# Designing an antibody Fv against a DUF1488 protein

An isoleucine on a loop of the target offers a binder both a greasy side chain to pack against and a backbone to hydrogen-bond with. The target is a DUF1488 domain-containing protein from Burkholderiales, and the binder is an antibody Fv. Every structure and binding effect here is computed from modelled interfaces, not measured.

Target sequence: MMAIHFPRRPGVYTINTTVAFPAQLNGFDVICEIAVEAPQDHFGASSASGPNLVAAFEANRAMIEVIAREKLPQRAPAGRCVLESADF

Starting Fv: VH: QVQLQESGPGLVKPSETLSLTCTVSGYSITIEYAWNWIRQPFGKGLEWMGYINYLGLILFNPSLKNRVTISRDTSKNQFSLKLSSVTAADTAVYYCARATLYGILDYWGQGTTVTVSS VL: DIQMTQSPSSLSASVGDRVTITCRASQDLDGNLNWYQQKPGKAPKLLIYYADSLESGVPSRFSGSGSGTDYTFTISSLQPEDIATYFCQQSPDLPTTFGGGTKLEIK

Structure prediction before any mutation:
């Protein structure tokens, strides 16, 4: 059993045009990112502006964290957990 | 030791294309970070022009996107700026700079002055 | 675009003085604001990131604070080598934008 926790810190728009949010896997910090196309494709973001993407992320964060929880064990060893539209 | 160095012509005629190259040493531009172009008219504020990130994603300042091209040559560890149809308003010091994941500009080149003049 | 209003545009102070510079953003930055020092004829240098985190090697007399739309940069005891122009930058939204700068001079 892996201990996965998502701290309640606001999402942050990145140079990868993703929204980054924190996670912890067995107490170790991991950065999760959700790619811009996933909020646009699945969560109603109308543009790629940072504020719009963060708003779409925060409004749908519970669902996004469910998917991130599923993907973290496989992706975290590379140091990043990036979610893309195909993961939804 | 990461270092960035701008190079290119210091004088460009109106209506022509400004072309600059940033050479990066001590770090590969394909590993991480965004690789930015920022300009500063003499005695004035800073204006972000655009970047190419380590994945090859290119973004421009919307106010300049019709005139700006950014590219890279990964074999030379260089990234480049072209600004078309220049006018005297494009006279500035041009910097290349590295941005972290969150857009923090932690390393800058020394800057190169480009003057647009007949 | 997020507009950054920086004040004052210039400031003259004596060695040992406390110096305060402010930036106001046109929208909430959630602490995503950075401060840079630009000495005459030089490129900007990062001093503070995330509103209040000191970059490695930066003297402790420099500090930052603020949240939301209002941010403050402070030099606790001004030194002669602090002659520079100081800029704030909002980092997460594109285009990234800068304050107009504060030119700091020693009396």
């Amino acid at each position: 059993m892996m201990a996965i926790h998502f701290p309640r810190r606001p999402g942050v728009y990145t140079i990868n045009t993703t929204v980054a949010f924190p996670a912890q896997l067995n107490g170790f910090d991991v950065i999760c990112e959700i790619a811009v196309e996933a909020p646009q494709d699945h969560f109603g973001a109308s543009s790629a502006s940072g504020p719009n993407l963060v708003a779409a992320f925060e409004a749908n964060r519970a669902m996004i964290e469910v998917i991130a929880r599923e993907k973290l064990p496989q992706r975290a060893p590379a140091g990043r957990c990036v979610l893309e539209s195909a993961d939804f | 030791q990461v270092q960035l160095q701008e190079s290119g012509p210091g004088l460009v005629k109106p209506s022509e294309t400004l072309s600059l190259t940033c050479t990066v040493s001590g770090y590969s531009i394909t590993i991480e970070y965004a690789w930015n172009w920022i300009r500063q008219p003499f005695g004035k504020g800073l204006e972000w022009m655009g970047y190419i990130n380590y994945l090859g994603l290119i973004l421009f300042n919307p106010s300049l996107k019709n005139r700006v091209t950014i590219s890279r040559d990964t074999s030379k560890n260089q990234f480049s700026l072209k600004l078309s149809s220049v006018t005297a308003a494009d006279t500035a010091v041009y910097y290349c700079a590295r941005a972290t994941l969150y857009g923090i500009l932690d390393y800058w080149g020394q800057g190169t002055t480009v003057t647009v003049s007949s | 675009d997020i507009q950054m209003t920086q004040s004052p545009s210039s400031l003259s102070a004596s060695v040992g003085d406390r110096v305060t510079i402010t930036c106001r953003a046109s929208q909430d930055l959630d602490g995503n604001l950075n401060w840079y020092q630009q000495k005459p004829g030089k490129a900007p240098k990062l001093l503070i990131y995330y509103a209040d985190s000191l970059e490695s090697g930066v003297p402790s007399r420099f500090s930052g604070s603020g949240s939301g739309t209002d941010y403050t940069f402070t030099i606790s005891s001004l030194q002669p080598e602090d002659i520079a122009t100081y800029f704030c930058q909002q980092s997460p939204d594109l285009p990234t934008t800068f304050g107009g700068g504060t030119k700091l001079e020693i009396k």

Numbering runs sequentially along each chain, without an antibody numbering scheme. Binder residues carry VH or VL, and all others belong to the target. The isoleucine is Ile15, and VH initially surrounds it and its neighbour Asn16, while VL reaches Pro10, Tyr13, Gly50 and Pro51. Each candidate is made from, and compared with, the best design so far, called the parent sequence.

## 1. VH Leu55Ser

Problem: VH Leu55, in CDR-H2, only grazes Asn16. Is replacing it with serine bad news for predicted binding?

Solution: No, it is neutral news, and the parent sequence stays. The serine makes no lasting contact with the target. The leucine probably contributes little, so trading it for a small polar group costs little.

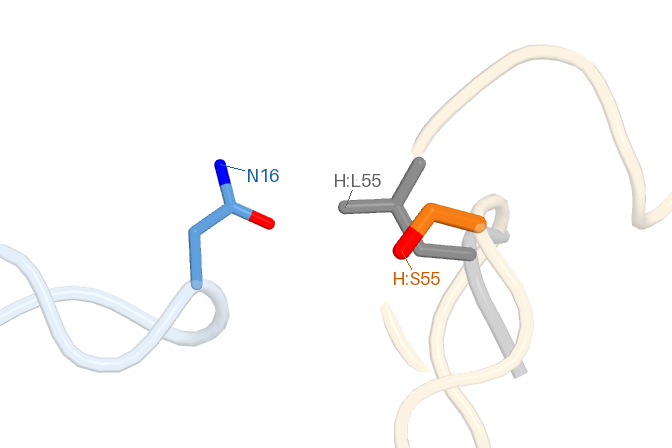
VH Leu55Ser beside Asn16, with the old side chain gray, the new one orange and target residues blue. Here and below, any dashes link polar atoms that lie close in one sampled model; the discussion ignores those that don't recur across predictions.

## 2. VH Tyr51Leu

Problem: VH Tyr51, in CDR-H2, packs against Ile15 and hydrogen-bonds to its backbone. How should a leucine here rank against the parent sequence in predicted binding?

Solution: Below it, so the substitution is dropped. The candidate cannot be placed on the target with confidence. Leucine is hydrophobic but lacks tyrosine's reach and hydroxyl, which suggests that grease alone is insufficient here.

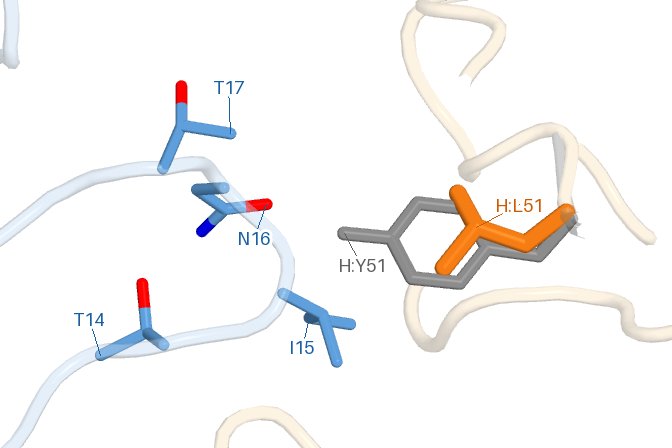
VH Tyr51Leu, laid onto the parent's pose, with Thr14, Ile15, Asn16 and Thr17.

## 3. VH Thr100Asp and VH Leu101Phe

Problem: In CDR-H3, VH Thr100 brushes Ile15, while VH Leu101 rests on Thr14 and Ile31 and forms a backbone-to-backbone hydrogen bond with Ile15. Do aspartate at 100 and phenylalanine at 101 reduce the modelled hold on the target?

Solution: Yes, greatly, and neither is kept. No reliable binding pose emerges. A charge near Ile15 may be unwelcome, or the larger ring may displace the paired backbone, but this candidate cannot separate the two.

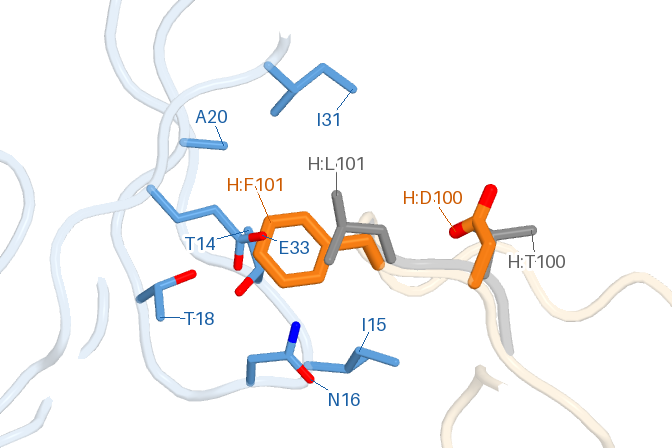
VH Thr100Asp and Leu101Phe, laid onto the parent's pose, with target residues including Thr14, Ile15 and Ile31.

## 4. VH Tyr102Phe

Problem: VH Tyr102, in CDR-H3, lies against Val12 and Ala20. Would phenylalanine disrupt predicted binding?

Solution: No, binding looks undisturbed, and the tyrosine stays. Phenylalanine covers the same residues and also meets Thr14. On this largely nonpolar patch of strand, the ring appears to do the work without needing a hydroxyl.

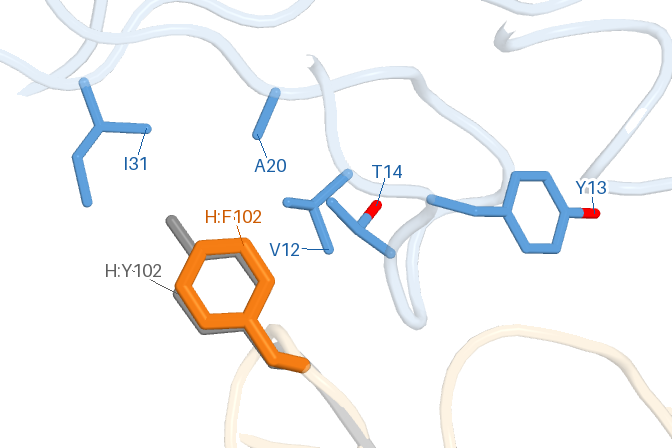
VH Tyr102Phe with Val12, Tyr13, Thr14, Ala20 and Ile31.

## 5. VH Tyr54Ser

Problem: VH Tyr54, in CDR-H2, packs against Asn16 and hydrogen-bonds to both Asn16 and Arg80. Is the serine candidate predicted to be better, worse or tied?

Solution: Far worse, and it is set aside. Its position on the target becomes uncertain. Serine keeps a hydroxyl, but probably holds it too close to the backbone to bridge these loop residues, and it has no ring for packing.

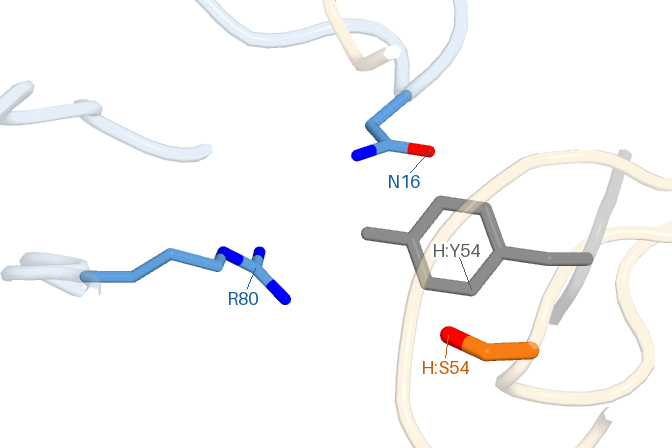
VH Tyr54Ser with Asn16 and Arg80.

## 6. VH Leu55Val and VL Asp93Leu

Problem: VH Leu55 lightly touches Asn16. VL Asp93, in CDR-L3, hydrogen-bonds to the backbone of Gly50 and packs against Pro51. Are valine at VH 55 and leucine at VL 93 bad news for predicted binding?

Solution: Yes, it suffers badly, and the parent sequence stands. The model finds no convincing pose. Since VH 55 tolerates serine, suspicion falls on losing the aspartate, whose carboxylate suits backbone amides at the start of a helix. Neither substitution is tested alone, however.

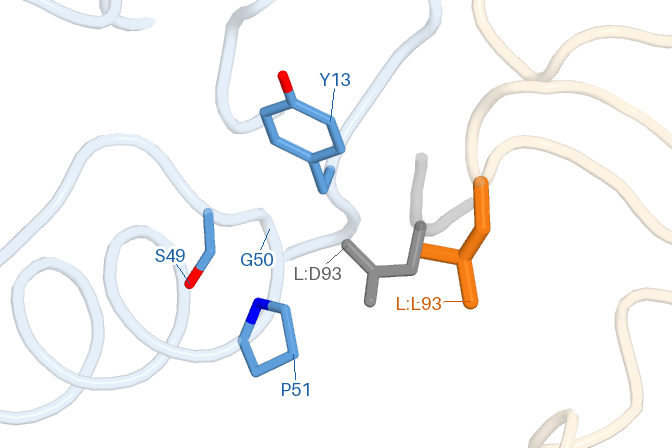
VL Asp93Leu with Tyr13, Ser49, Gly50 and Pro51.

## 7. VH Asn53Ser

Problem: VH Asn53, in CDR-H2, hydrogen-bonds to Asn16 and to the backbone of Ile15. Where should serine rank against the parent sequence in computed binding?

Solution: Far below, so asparagine remains. The candidate has no dependable pose. An amide can donate and accept hydrogen bonds through separate atoms, and the shorter serine probably cannot serve both partners.

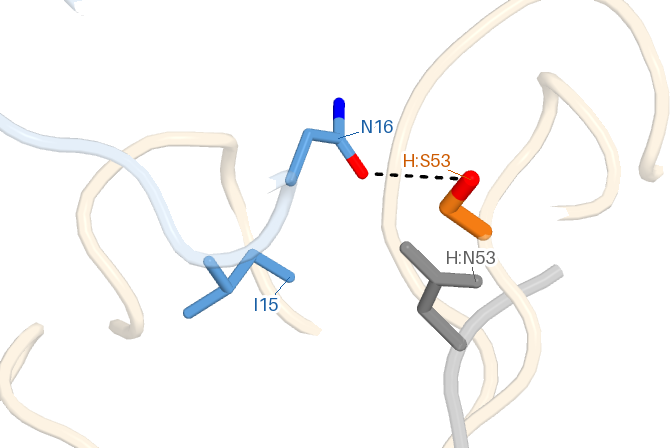
VH Asn53Ser with Ile15 and Asn16.

## 8. VL Pro92Val

Problem: VL Pro92, in CDR-L3, makes glancing contact with Val12 and Tyr13. Does valine reduce the predicted hold?

Solution: No, the hold becomes firmer, and this candidate becomes the parent sequence. Valine lightly touches Tyr13, Gly50 and Pro51. Removing proline's backbone constraint may let the loop settle toward the helix, though such faint contacts do not fully explain the gain.

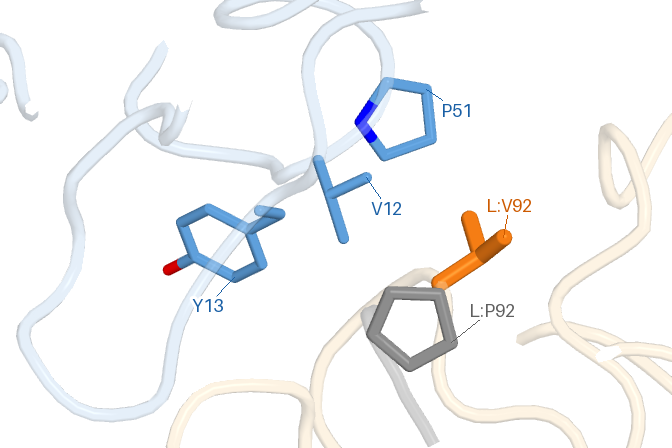
VL Pro92Val with Val12, Tyr13 and Pro51.

## 9. VL Asp30Gly and VL Asn32Asp

Problem: In CDR-L1 of the new parent sequence, VL Asp30 skims Pro10 and VL Asn32 skims Val12. Would glycine at 30 and aspartate at 32 disrupt modelled binding?

Solution: Yes, severely, and both are discarded. The complex can no longer be modelled with confidence. Glycine may loosen the loop, or a charge beside Val12 may be costly, but the blame cannot be assigned.

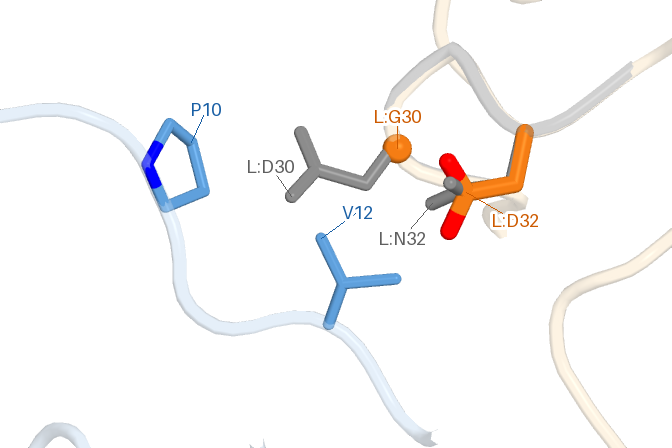
VL Asp30Gly and Asn32Asp, laid onto the parent's pose, with Pro10 and Val12.

## 10. VL Asn32Gln

Problem: VL Asn32 sits at the fringe of Val12. With glutamine there, is predicted binding better, worse or tied?

Solution: Better, and the substitution joins the parent sequence. Glutamine also just grazes Val12, so the contacts do not explain the improvement. The longer neutral amide may simply fit more comfortably.

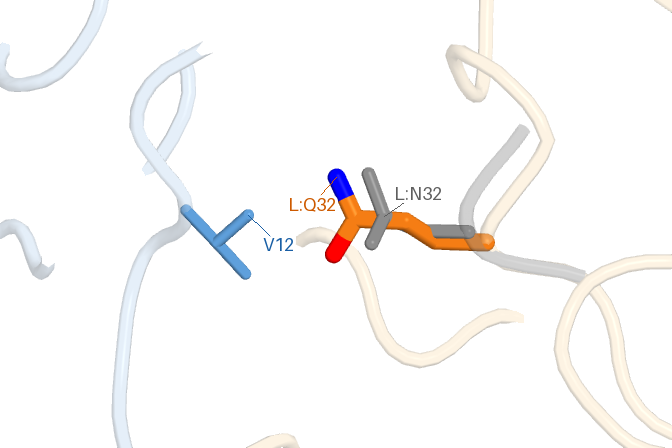
VL Asn32Gln beside Val12.

## 11. VH Leu55Lys and VL Leu94Arg

Problem: VH Leu55 now brushes Asn16 and Arg80, and VL Leu94, in CDR-L3, packs against Tyr13. Are lysine at VH 55 and arginine at VL 94 bad news for predicted binding?

Solution: No, good news: it rises, and both are carried forward. The lysine only skims Asn16, while the arginine keeps the Tyr13 packing and adds a hydrogen bond to the backbone of Thr14. Elsewhere, Arg80 gains a salt bridge with VH Glu32 and packing from VH Leu101. Arginine's long stem and polar tip plausibly suit this strand, but the gain belongs to the pair.

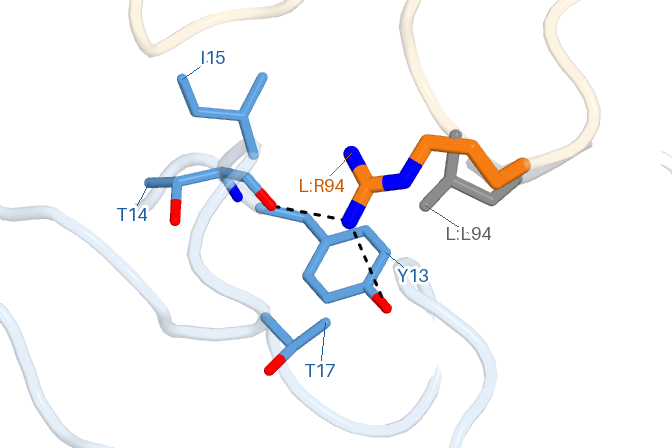
VL Leu94Arg with Tyr13, Thr14, Ile15 and Thr17.

## 12. VL Arg94Tyr

Problem: VL Arg94 lies along Tyr13 and bonds to the Thr14 backbone. How should tyrosine rank against the parent sequence in predicted binding?

Solution: Below it, so arginine stays. Tyrosine loses both interactions and merely brushes Ile15. VL Asp30 now packs against Pro10 and VL Gln32 against Val12, evidently without compensating. A rigid ring seems less able to lie along Tyr13 than leucine or arginine.

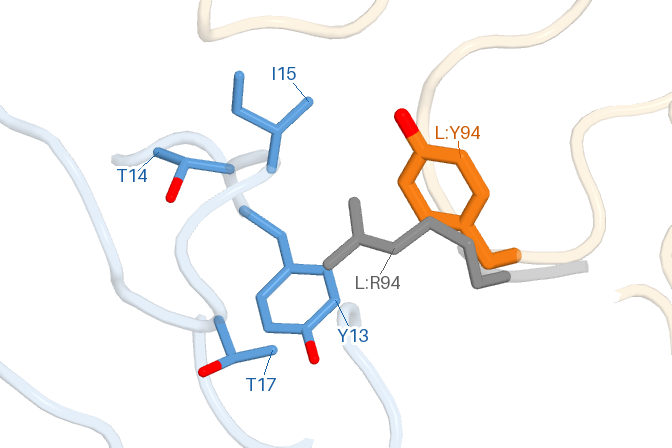
VL Arg94Tyr with Tyr13, Thr14, Ile15 and Thr17.

## 13. VL Gln32Tyr

Problem: VL Gln32 has only slight contact with Val12. Does tyrosine reduce the computed hold?

Solution: Yes, the hold is reduced, and glutamine is retained. The ring does pack against Val12, but VH Tyr54 loses its hydrogen bond to Arg80, and VL Val92 loses the packing it has by now against Pro51. The extra bulk may shift the whole Fv, buying a local contact at the expense of distant ones.

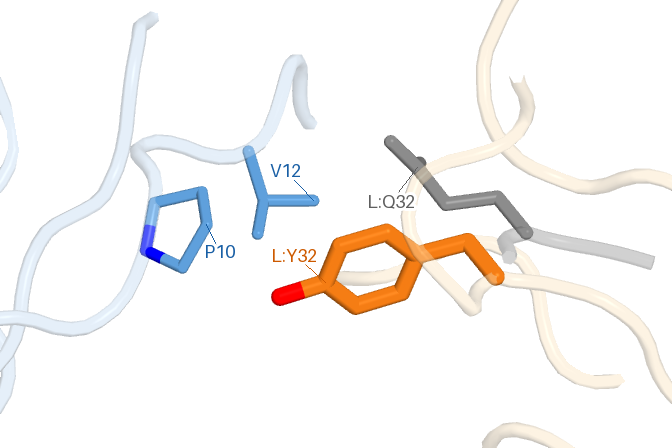
VL Gln32Tyr with Pro10 and Val12.

## 14. VH Ala34Met

Problem: VH Ala34, in CDR-H1, packs against Ile15. Would methionine disrupt predicted binding?

Solution: Yes, drastically, and the parent sequence is unchanged. No trustworthy pose is found. Alanine's methyl group already reaches Ile15, so a longer side chain probably takes up the space that the isoleucine needs.

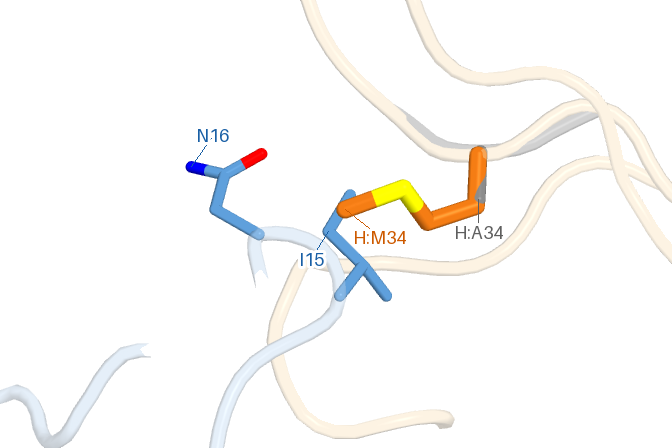
VH Ala34Met, laid onto the parent's pose, with Ile15 and Asn16.

## 15. VH Glu32Trp and VH Leu57Asp

Problem: VH Glu32, in CDR-H1, forms a salt bridge with Arg80, and VH Leu57, in CDR-H2, packs against Asn16. With tryptophan at 32 and aspartate at 57, is the prediction better, worse or tied?

Solution: Far worse, so neither is adopted. Tryptophan rests against Arg80 but cannot pair with its charge, and aspartate makes no consistent contact. VH Lys55 gains packing with Asn16 and VH Leu101 with Glu33, while VL Val92 loses its packing with Pro51. Losing the salt bridge or the leucine's cover over Asn16 could each account for the drop.

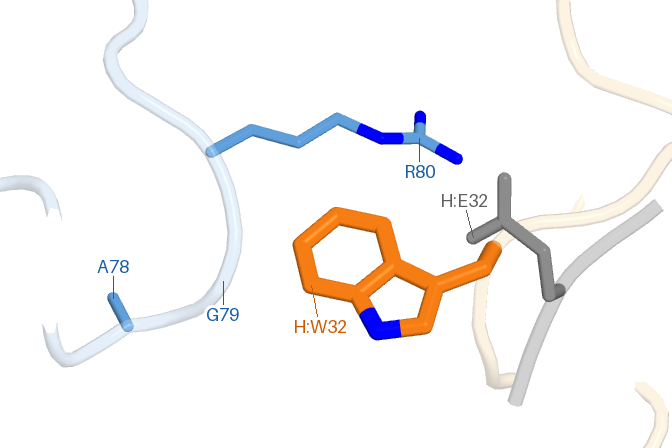
VH Glu32Trp with Ala78, Gly79 and Arg80.

## 16. VH Leu59Ile

Problem: VH Leu59, in CDR-H2, just reaches Thr17. Is isoleucine bad news for predicted binding?

Solution: No, the result is about even, and leucine stays. Isoleucine has no persistent target contact, and VL Arg94 trades its hydrogen bond with the Thr14 backbone for one with Thr17. This position looks peripheral, and the arginine seems able to use either partner.

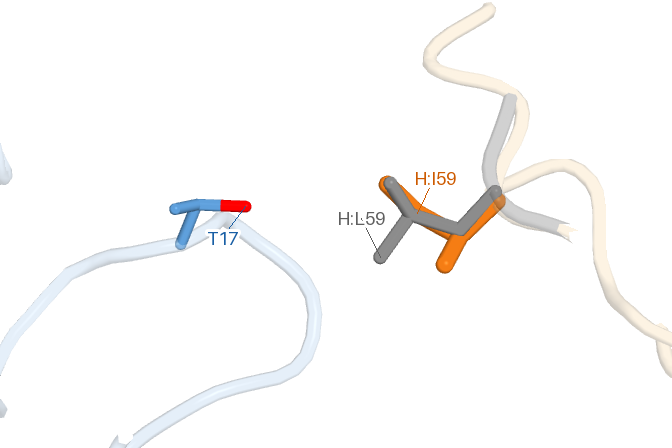
VH Leu59Ile beside Thr17.

## The final design

The best design is candidate 11, which carries VH Leu55Lys and VL Asn32Gln, Pro92Val and Leu94Arg. Its interface is modelled with confidence, and its predicted binding is far better than that of the starting Fv.

Final Fv: VH: QVQLQESGPGLVKPSETLSLTCTVSGYSITIEYAWNWIRQPFGKGLEWMGYINYKGLILFNPSLKNRVTISRDTSKNQFSLKLSSVTAADTAVYYCARATLYGILDYWGQGTTVTVSS VL: DIQMTQSPSSLSASVGDRVTITCRASQDLDGQLNWYQQKPGKAPKLLIYYADSLESGVPSRFSGSGSGTDYTFTISSLQPEDIATYFCQQSVDRPTTFGGGTKLEIK

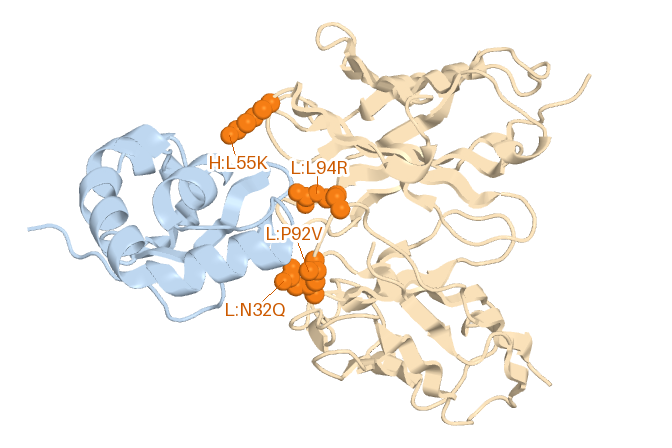
The whole final complex, with the target pale blue, the binder pale orange and side chains that differ from the start as orange spheres.

## What this target wants from a binder

The predictions favor a close fit around Ile15 and Asn16: a small side chain at VH 34, an amide at VH 53, and tyrosines at VH 51 and VH 54 that both pack and hydrogen-bond. Leucines at VH 57 and VH 101 and an acid at VH 32 facing Arg80 complete this core, although these are changed only in pairs. VH 102 accepts tyrosine or phenylalanine against Val12, while VH 55 and VH 59 appear to leave some freedom.

On VL, the predictions favor glutamine at 32, valine at 92 beside Pro51, and a long, flexible hydrogen-bond donor at 94 along Tyr13. Aspartate at 93, facing the Gly50 backbone, also seems worth keeping.

They argue against shortening the hydrogen-bonding side chains of CDR-H2, crowding Ile15, or placing tyrosine at VL 32 or VL 94. Extra packing is expected to help only if the polar contacts around it survive.